# Substitutions in a minibinder against hxlR

The target is the HTH-type transcriptional activator hxlR from Weeksellaceae.

Target sequence: MKKNEKKIEDCPIRRTFNVIGSKWRLLIIEIMRDEKKRYGELKRHIPDISEKVLNEELKILVKDGFLNKKSYPEVPPKVEYSLTDKGEKILPIIDSITVFAMEHMLYDDVSTPCINKEI

Starting binder sequence: MTKEEEKAELKKYYKKEYGITDFQVDKIYNKVFASAEKLGVSDNKALEAFMEFMAIFADAFKANGKGKKKSFEETMEDFEDKIDDYVKERKNQ

Computed backbone of the complex, before any changes:
């Protein structure tokens, strides 16, 4: 909607920023690195995300092809989220961000985990 | 299995697994079907939307358990404005 973005072709950096520039999307993707997750599992790994924001981020990630959403409308119903092949390509980027942060972002205090490791 | 039989089975499941009362399930059901009537969505698609909404809502409600202390009503407030979205997604299917 901003004027200078309206007519400029999205460059690779800007397109990537639209994905990784979100506070929550990289964390959501990281949680699913090795396995599918239900909504409640995602919420428990990121306890400070609001329901509104988590719902919005999941909807965007599914729409843009980074996550699969699989609905089982049987009794009992279940909804599961998992990474697509495209979503998995974000994982090396997350790894690079982590290495950069550990080397250059001056962690003076005890490390804070990015996600809640509670299972 | 009839629609009534599925609803009854679902109520037993959610009471047992989540402590969600029959009245609370009915409240969600009625909101989803009221939305479906407003949006011109068939009963079969409304049922699918209800099942999907219940699965996500119940997971959120359980995740908000004793650690965060959020009631059914508070969780419902977070999700209530999304009901039309769940129903609308089914209209194109």
């Amino acid at each position: 909607m901003k004027k200078n973005e309206k007519k400029i072709e999205d460059c690779p950096i800007r397109r990537t920023f639209n994905v990784i520039g979100s506070k929550w999307r990289l964390l959501i993707i990281e949680i699913m690195r090795d396995e599918k997750k239900r909504y409640g599992e995602l919420k428990r790994h990121i306890p400070d995300i609001s329901e509104k924001v988590l719902n919005e981020e999941l909807k965007i990630l599914v729409k843009d092809g980074f996550l699969n959403k699989k609905s089982y409308p049987e009794v009992p119903p279940k909804v599961e989220y998992s990474l697509t092949d495209k979503g998995e390509k974000i994982l090396p980027i997350i790894d690079s961000i982590t290495v950069f942060a550990m080397e250059h972002m001056l962690y003076d205090d005890v490390s804070t985990p990015c996600i809640n490791k509670e299972i | 299995m009839t629609k009534e039989e599925e609803k009854a089975e679902l109520k037993k499941y959610y009471k047992k697994e989540y402590g969600i009362t029959d009245f609370q399930v009915d409240k969600i059901y009625n909101k989803v079907f009221a939305s479906a009537e407003k949006l011109g969505v068939s009963d079969n698609k409304a049922l699918e939307a209800f099942m999907e909404f219940m699965a996500i809502f119940a997971d959120a409600f359980k995740a908000n358990g004793k650690g965060k202390k959020k009631s059914f009503e508070e969780t419902m407030e977070d999700f209530e404005d999304k009901i039309d979205d769940y129903v609308k997604e089914r209209k194109n299917q």

All structures and outcomes here are computed rather than measured, and real binding may differ.

## Helices 3 and 4 against the target's helices and strands

Trial 1. What does reversing a charge with K82E do in binder helix 4?

Prediction: Predicted affinity rises sharply. K82 only grazes target E56, whereas the glutamate rests against target N55 and forms a salt bridge with target K59. That pairing probably outweighs the like charge of E56 nearby. Binder E6 also gains contact with target V75. K82E joins the parent sequence, on which later trials build.

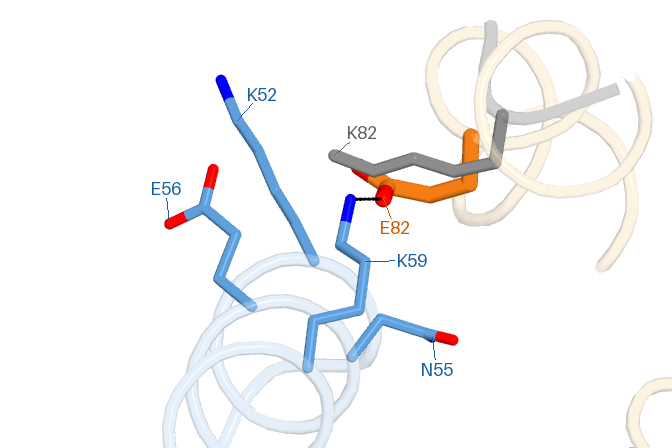
K82E beside target K52, N55, E56 and K59, with the old side chain gray, the new one orange and target residues blue. Each close-up shows one of several predicted models, with close polar atoms joined by dashes; the text goes by what most predictions agree on, which may be fewer bonds.

Trial 2. How does E52K+Y86H compare with the parent sequence?

Prediction: The pair is predicted to be severely damaging. In the parent, binder E52 makes a salt bridge with target K69, and binder Y86 hydrogen-bonds to target N55. The variant cannot be placed reliably. Repulsion between lysines is plausible, but neither substitution is tested alone.

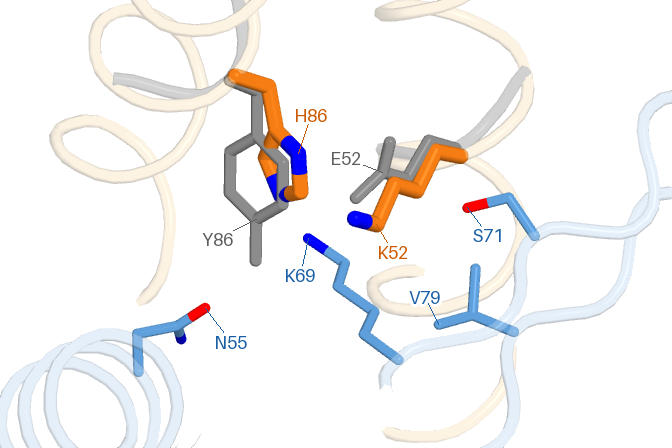
E52K+Y86H laid onto the parent's pose, with target N55, K69, S71 and V79.

Trial 3. What follows when D78N removes a charge from helix 4?

Prediction: Predicted binding is weaker. The asparagine replaces a like-charge contact with target E51 by a hydrogen bond, and binder K70 gains a salt bridge to the same residue. Although binder E82 loses its contact with target N55, these mostly attractive changes do not explain the result.

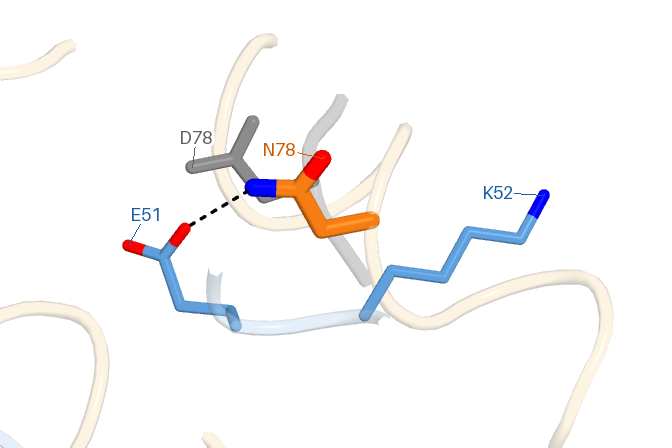
D78N near target E51 and K52.

Trial 4. What is the effect of two aromatic residues in helix 3, M51F+E52W?

Prediction: They are strongly disfavored by the calculation. Binder M51 normally lies against target P77, and binder E52 against target K69 and V79, but the variant has no dependable bound arrangement. Added bulk, the missing acid or both may be responsible.

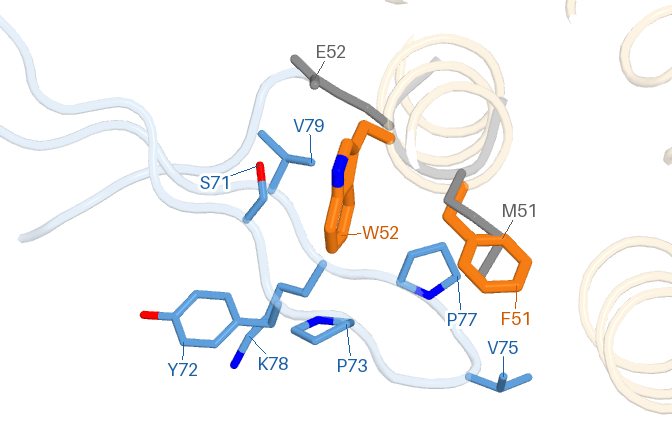
M51F+E52W among target S71, P73, P77 and V79.

Trial 5. How does T75L fare in helix 4?

Prediction: It is predicted to be beneficial. Threonine makes no consistent target contact, while leucine reaches target E51, probably covering the nonpolar stem of that side chain. T75L is carried forward with K82E.

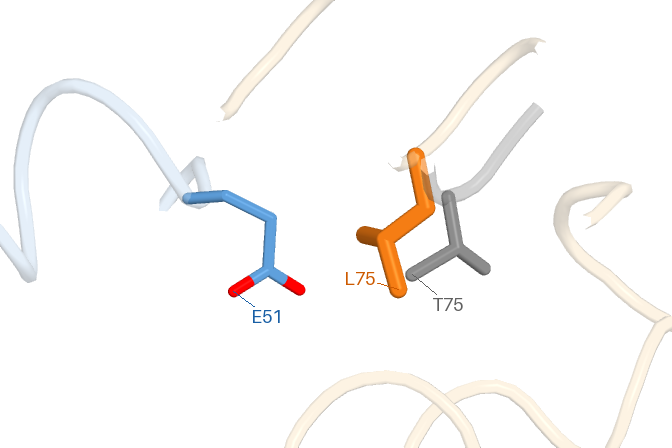
T75L next to target E51.

## Helix 3 around target Y39 and V79

Trial 6. What happens when I56W enlarges a hydrophobic side chain?

Prediction: Predicted affinity falls steeply. Tryptophan keeps isoleucine's contacts with target Y39 and V79, reaches target N55 and hydrogen-bonds to target Y81. Among other shifts, however, binder Y14, E52 and D59 lose their packing against target P77, K69 and Y39, respectively. The large ring may gain its contacts by unsettling the wider fit.

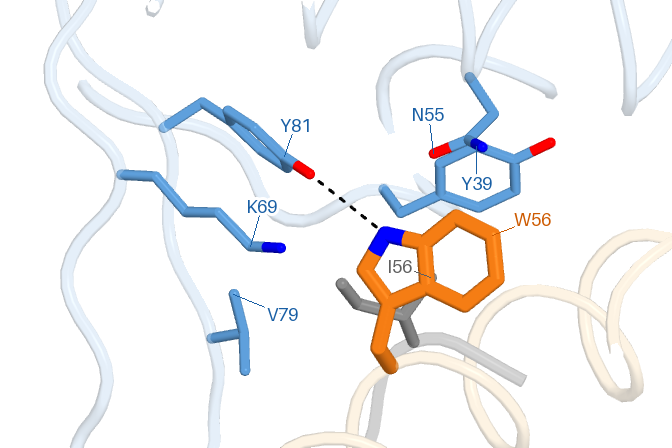
I56W with target Y39, N55, V79 and Y81.

Trial 7. How does exchanging an acid for a hydrophobe, D59L, affect the design?

Prediction: The substitution is predicted to be highly deleterious. Binder D59 sits against target Y39, and with leucine the binder's position becomes uncertain. A site beside target R38 may prefer a negative charge.

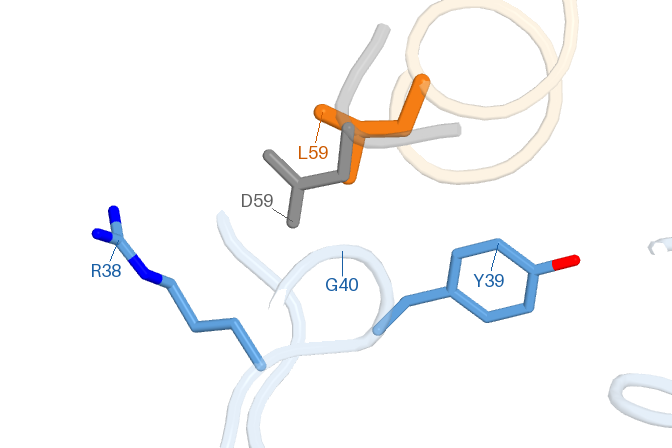
D59L beside target R38, Y39 and G40.

Trial 8. What comes of shortening a side chain with I56A?

Prediction: Predicted binding is much weaker. No trustworthy complex emerges, but alanine is presumably too short to span target Y39 and V79 as isoleucine does. Together with I56W, this suggests a narrow size preference.

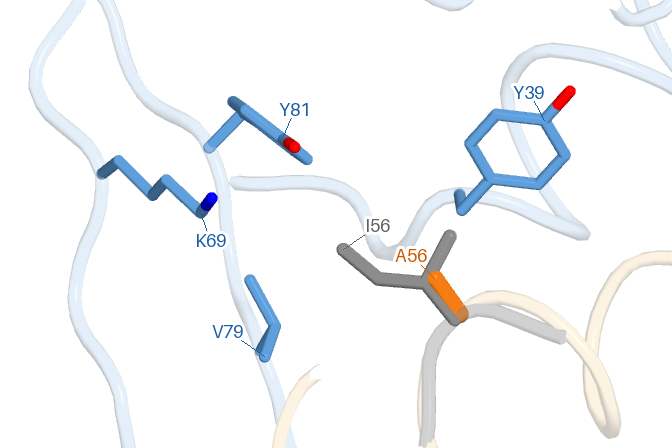
I56A with target Y39, K69, V79 and Y81.

Trial 9. What difference do the two extra methyl groups of A55V make?

Prediction: Valine is heavily disfavored by the calculation. It retains alanine's contacts with target P77 and K78 and adds target V79, while binder Y18 gains a hydrogen bond to target R38. Yet binder E6 and Y14 lose their contacts with target V75 and P77. The branched side chain may wedge this loop away from helix 1.

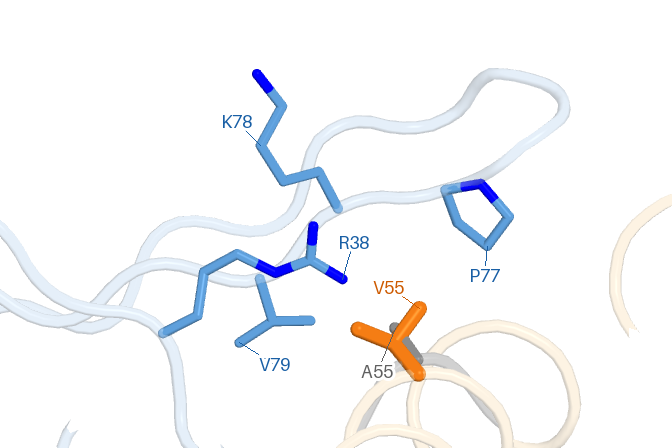
A55V near target R38, P77, K78 and V79.

Trial 10. How does the design respond to A60F?

Prediction: There is a large fall in predicted affinity. Binder A60 lies directly against target Y39, and the variant finds no convincing placement. There is probably too little room for a phenyl ring.

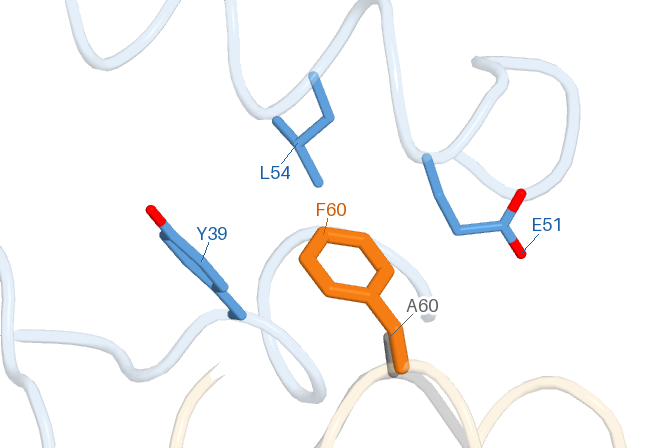
A60F with target Y39, E51 and L54.

Trial 11. What does E52L+A55R do?

Prediction: It is predicted to be very damaging. The binding mode is left unresolved. Leucine cannot reproduce binder E52's salt bridge to target K69 or hydrogen bond to target S71, and arginine brings bulk and positive charge toward target P77 and K78. Either could contribute.

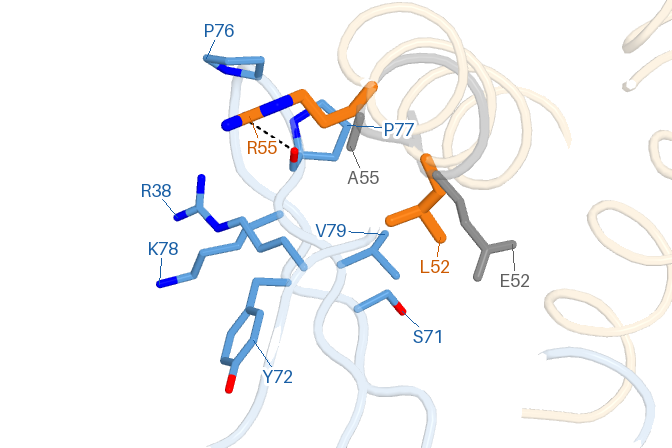
E52L+A55R among target R38, S71, P77, K78 and V79.

Trial 12. How does a neutral amide, D59Q, compare with aspartate?

Prediction: Predicted affinity falls. Glutamine keeps the contact with target Y39, adds target R38 and G40, and hydrogen-bonds to the G40 backbone. These gains leave the decline unexplained, though a preference for a short acid would also fit D59L.

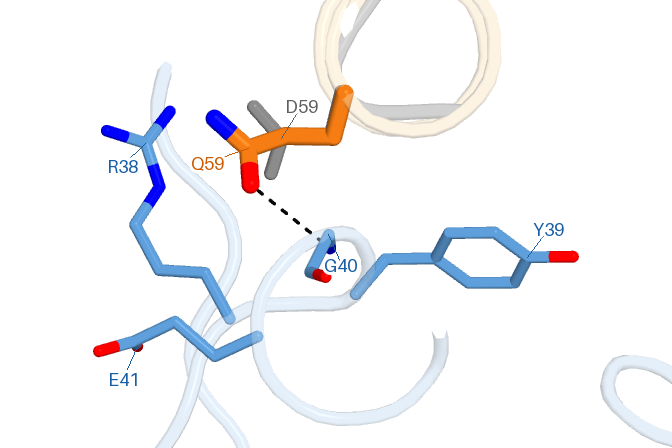
D59Q alongside target R38, Y39, G40 and E41.

## The flanking helices and the surface around target G40

Trial 13. What is the result of E6I+Y13E in helix 1?

Prediction: The pair is predicted to be neutral. Binder E6 packs against target V75, which isoleucine only brushes, while glutamate at position 13 meets target P76 as tyrosine does. This edge appears permissive, although opposing effects could cancel. The parent sequence stays unchanged.

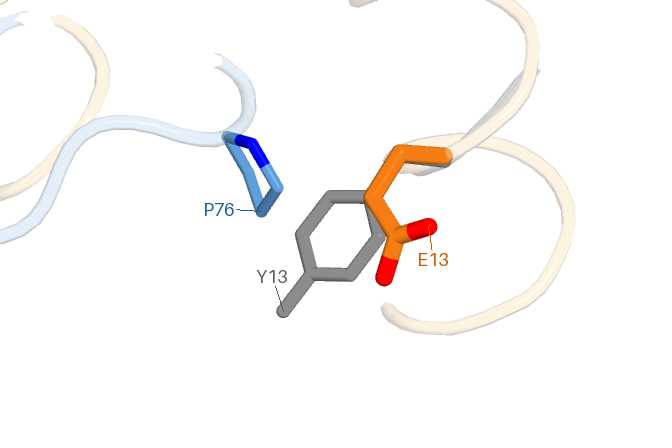
Y13E next to target P76.

Trial 14. How does E6V+Y86M, spanning helices 1 and 4, fare?

Prediction: Predicted binding is stronger. Valine has less contact with target V75 than glutamate does, and methionine gives up tyrosine's hydrogen bond to target N55, merely skimming target K69. These local changes do not explain the gain. Elsewhere, contacts come and go: binder M51 reaches target E74 and binder K70 pairs with target E51, while binder E89 loses a salt bridge to target K69. Both substitutions enter the parent sequence, their separate contributions unknown.

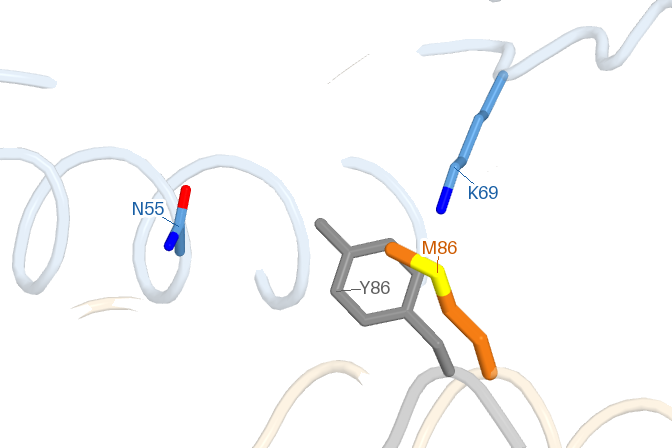
Y86M near target N55 and K69.

Trial 15. Does V25I in helix 2 alter the picture?

Prediction: It is predicted to be tolerated, with essentially no change. Neither side chain makes a lasting target contact, which probably accounts for this. The parent keeps V25.

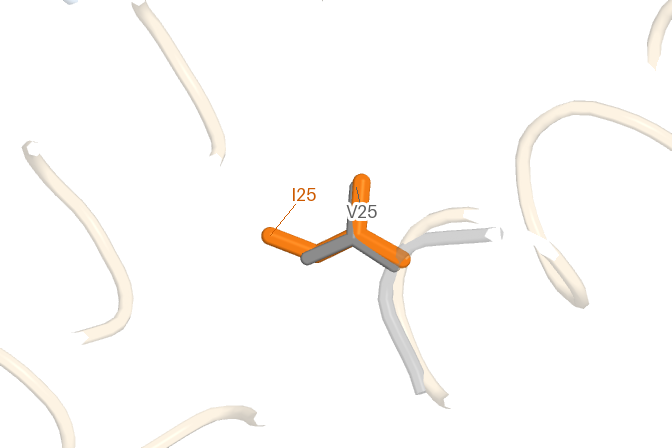
V25I, with no target residue close enough to draw.

Trial 16. What happens with a small polar residue in helix 4, E82S?

Prediction: Serine is disfavored by the calculation. It scarcely reaches target N55 and loses glutamate's salt bridge to target K59. The bridge from binder K70 to target E51 also disappears. Like trial 1, this points to the value of an acid at position 82.

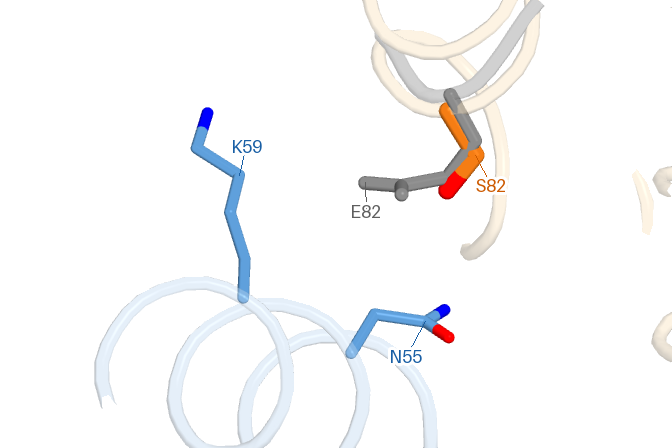
E82S beside target N55 and K59.

Trial 17. What does M1L+D59W do to the design?

Prediction: Predicted affinity drops markedly. Either residue at binder position 1 hardly meets target V75. Tryptophan touches target G40 and R44 but loses aspartate's contact with target Y39 and hydrogen bond to the G40 backbone. Binder E52, A60 and A63 also lose packing. The other position 59 variants make D59W the likelier cause, though it is not isolated here.

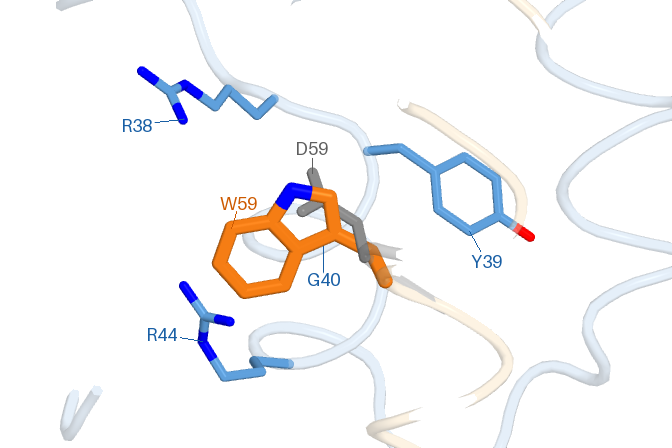
D59W with target R38, Y39, G40 and R44.

## The whole interface

The best design carries E6V+T75L+K82E+Y86M, and its predicted binding is much stronger than that of the starting sequence.

Final binder sequence: MTKEEVKAELKKYYKKEYGITDFQVDKIYNKVFASAEKLGVSDNKALEAFMEFMAIFADAFKANGKGKKKSFEELMEDFEDEIDDMVKERKNQ

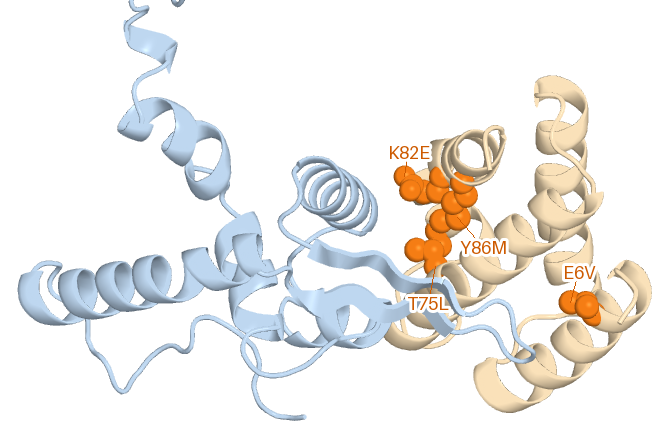
The final complex, with the target pale blue, the binder pale orange and side chains that differ from the start as orange spheres.

The predictions favor a closely fitted helix 3 at the center of the interface. It presents small alanines at binder positions 55 and 60 and a medium-sized hydrophobe, I56, against target Y39 and V79. Binder D59 is preferred over every replacement tried. Binder E52 appears suited to target K69 and S71, although it is changed only in pairs.

On helix 4, the calculation favors glutamate at 82 to pair with target K59, leucine at 75 to reach target E51, and aspartate over asparagine at 78. Helix 1 covers target P76 and P77 with binder L10, Y13 and Y14. Binder positions 6, 13 and 86 accept some paired substitutions.

The predictions argue against enlarging binder positions 55, 56 or 60, shrinking 56, or removing the acids at 59, 78, 82 and probably 52. Extra contacts at one residue are a poor guide here, because they can come with losses across the rest of the interface.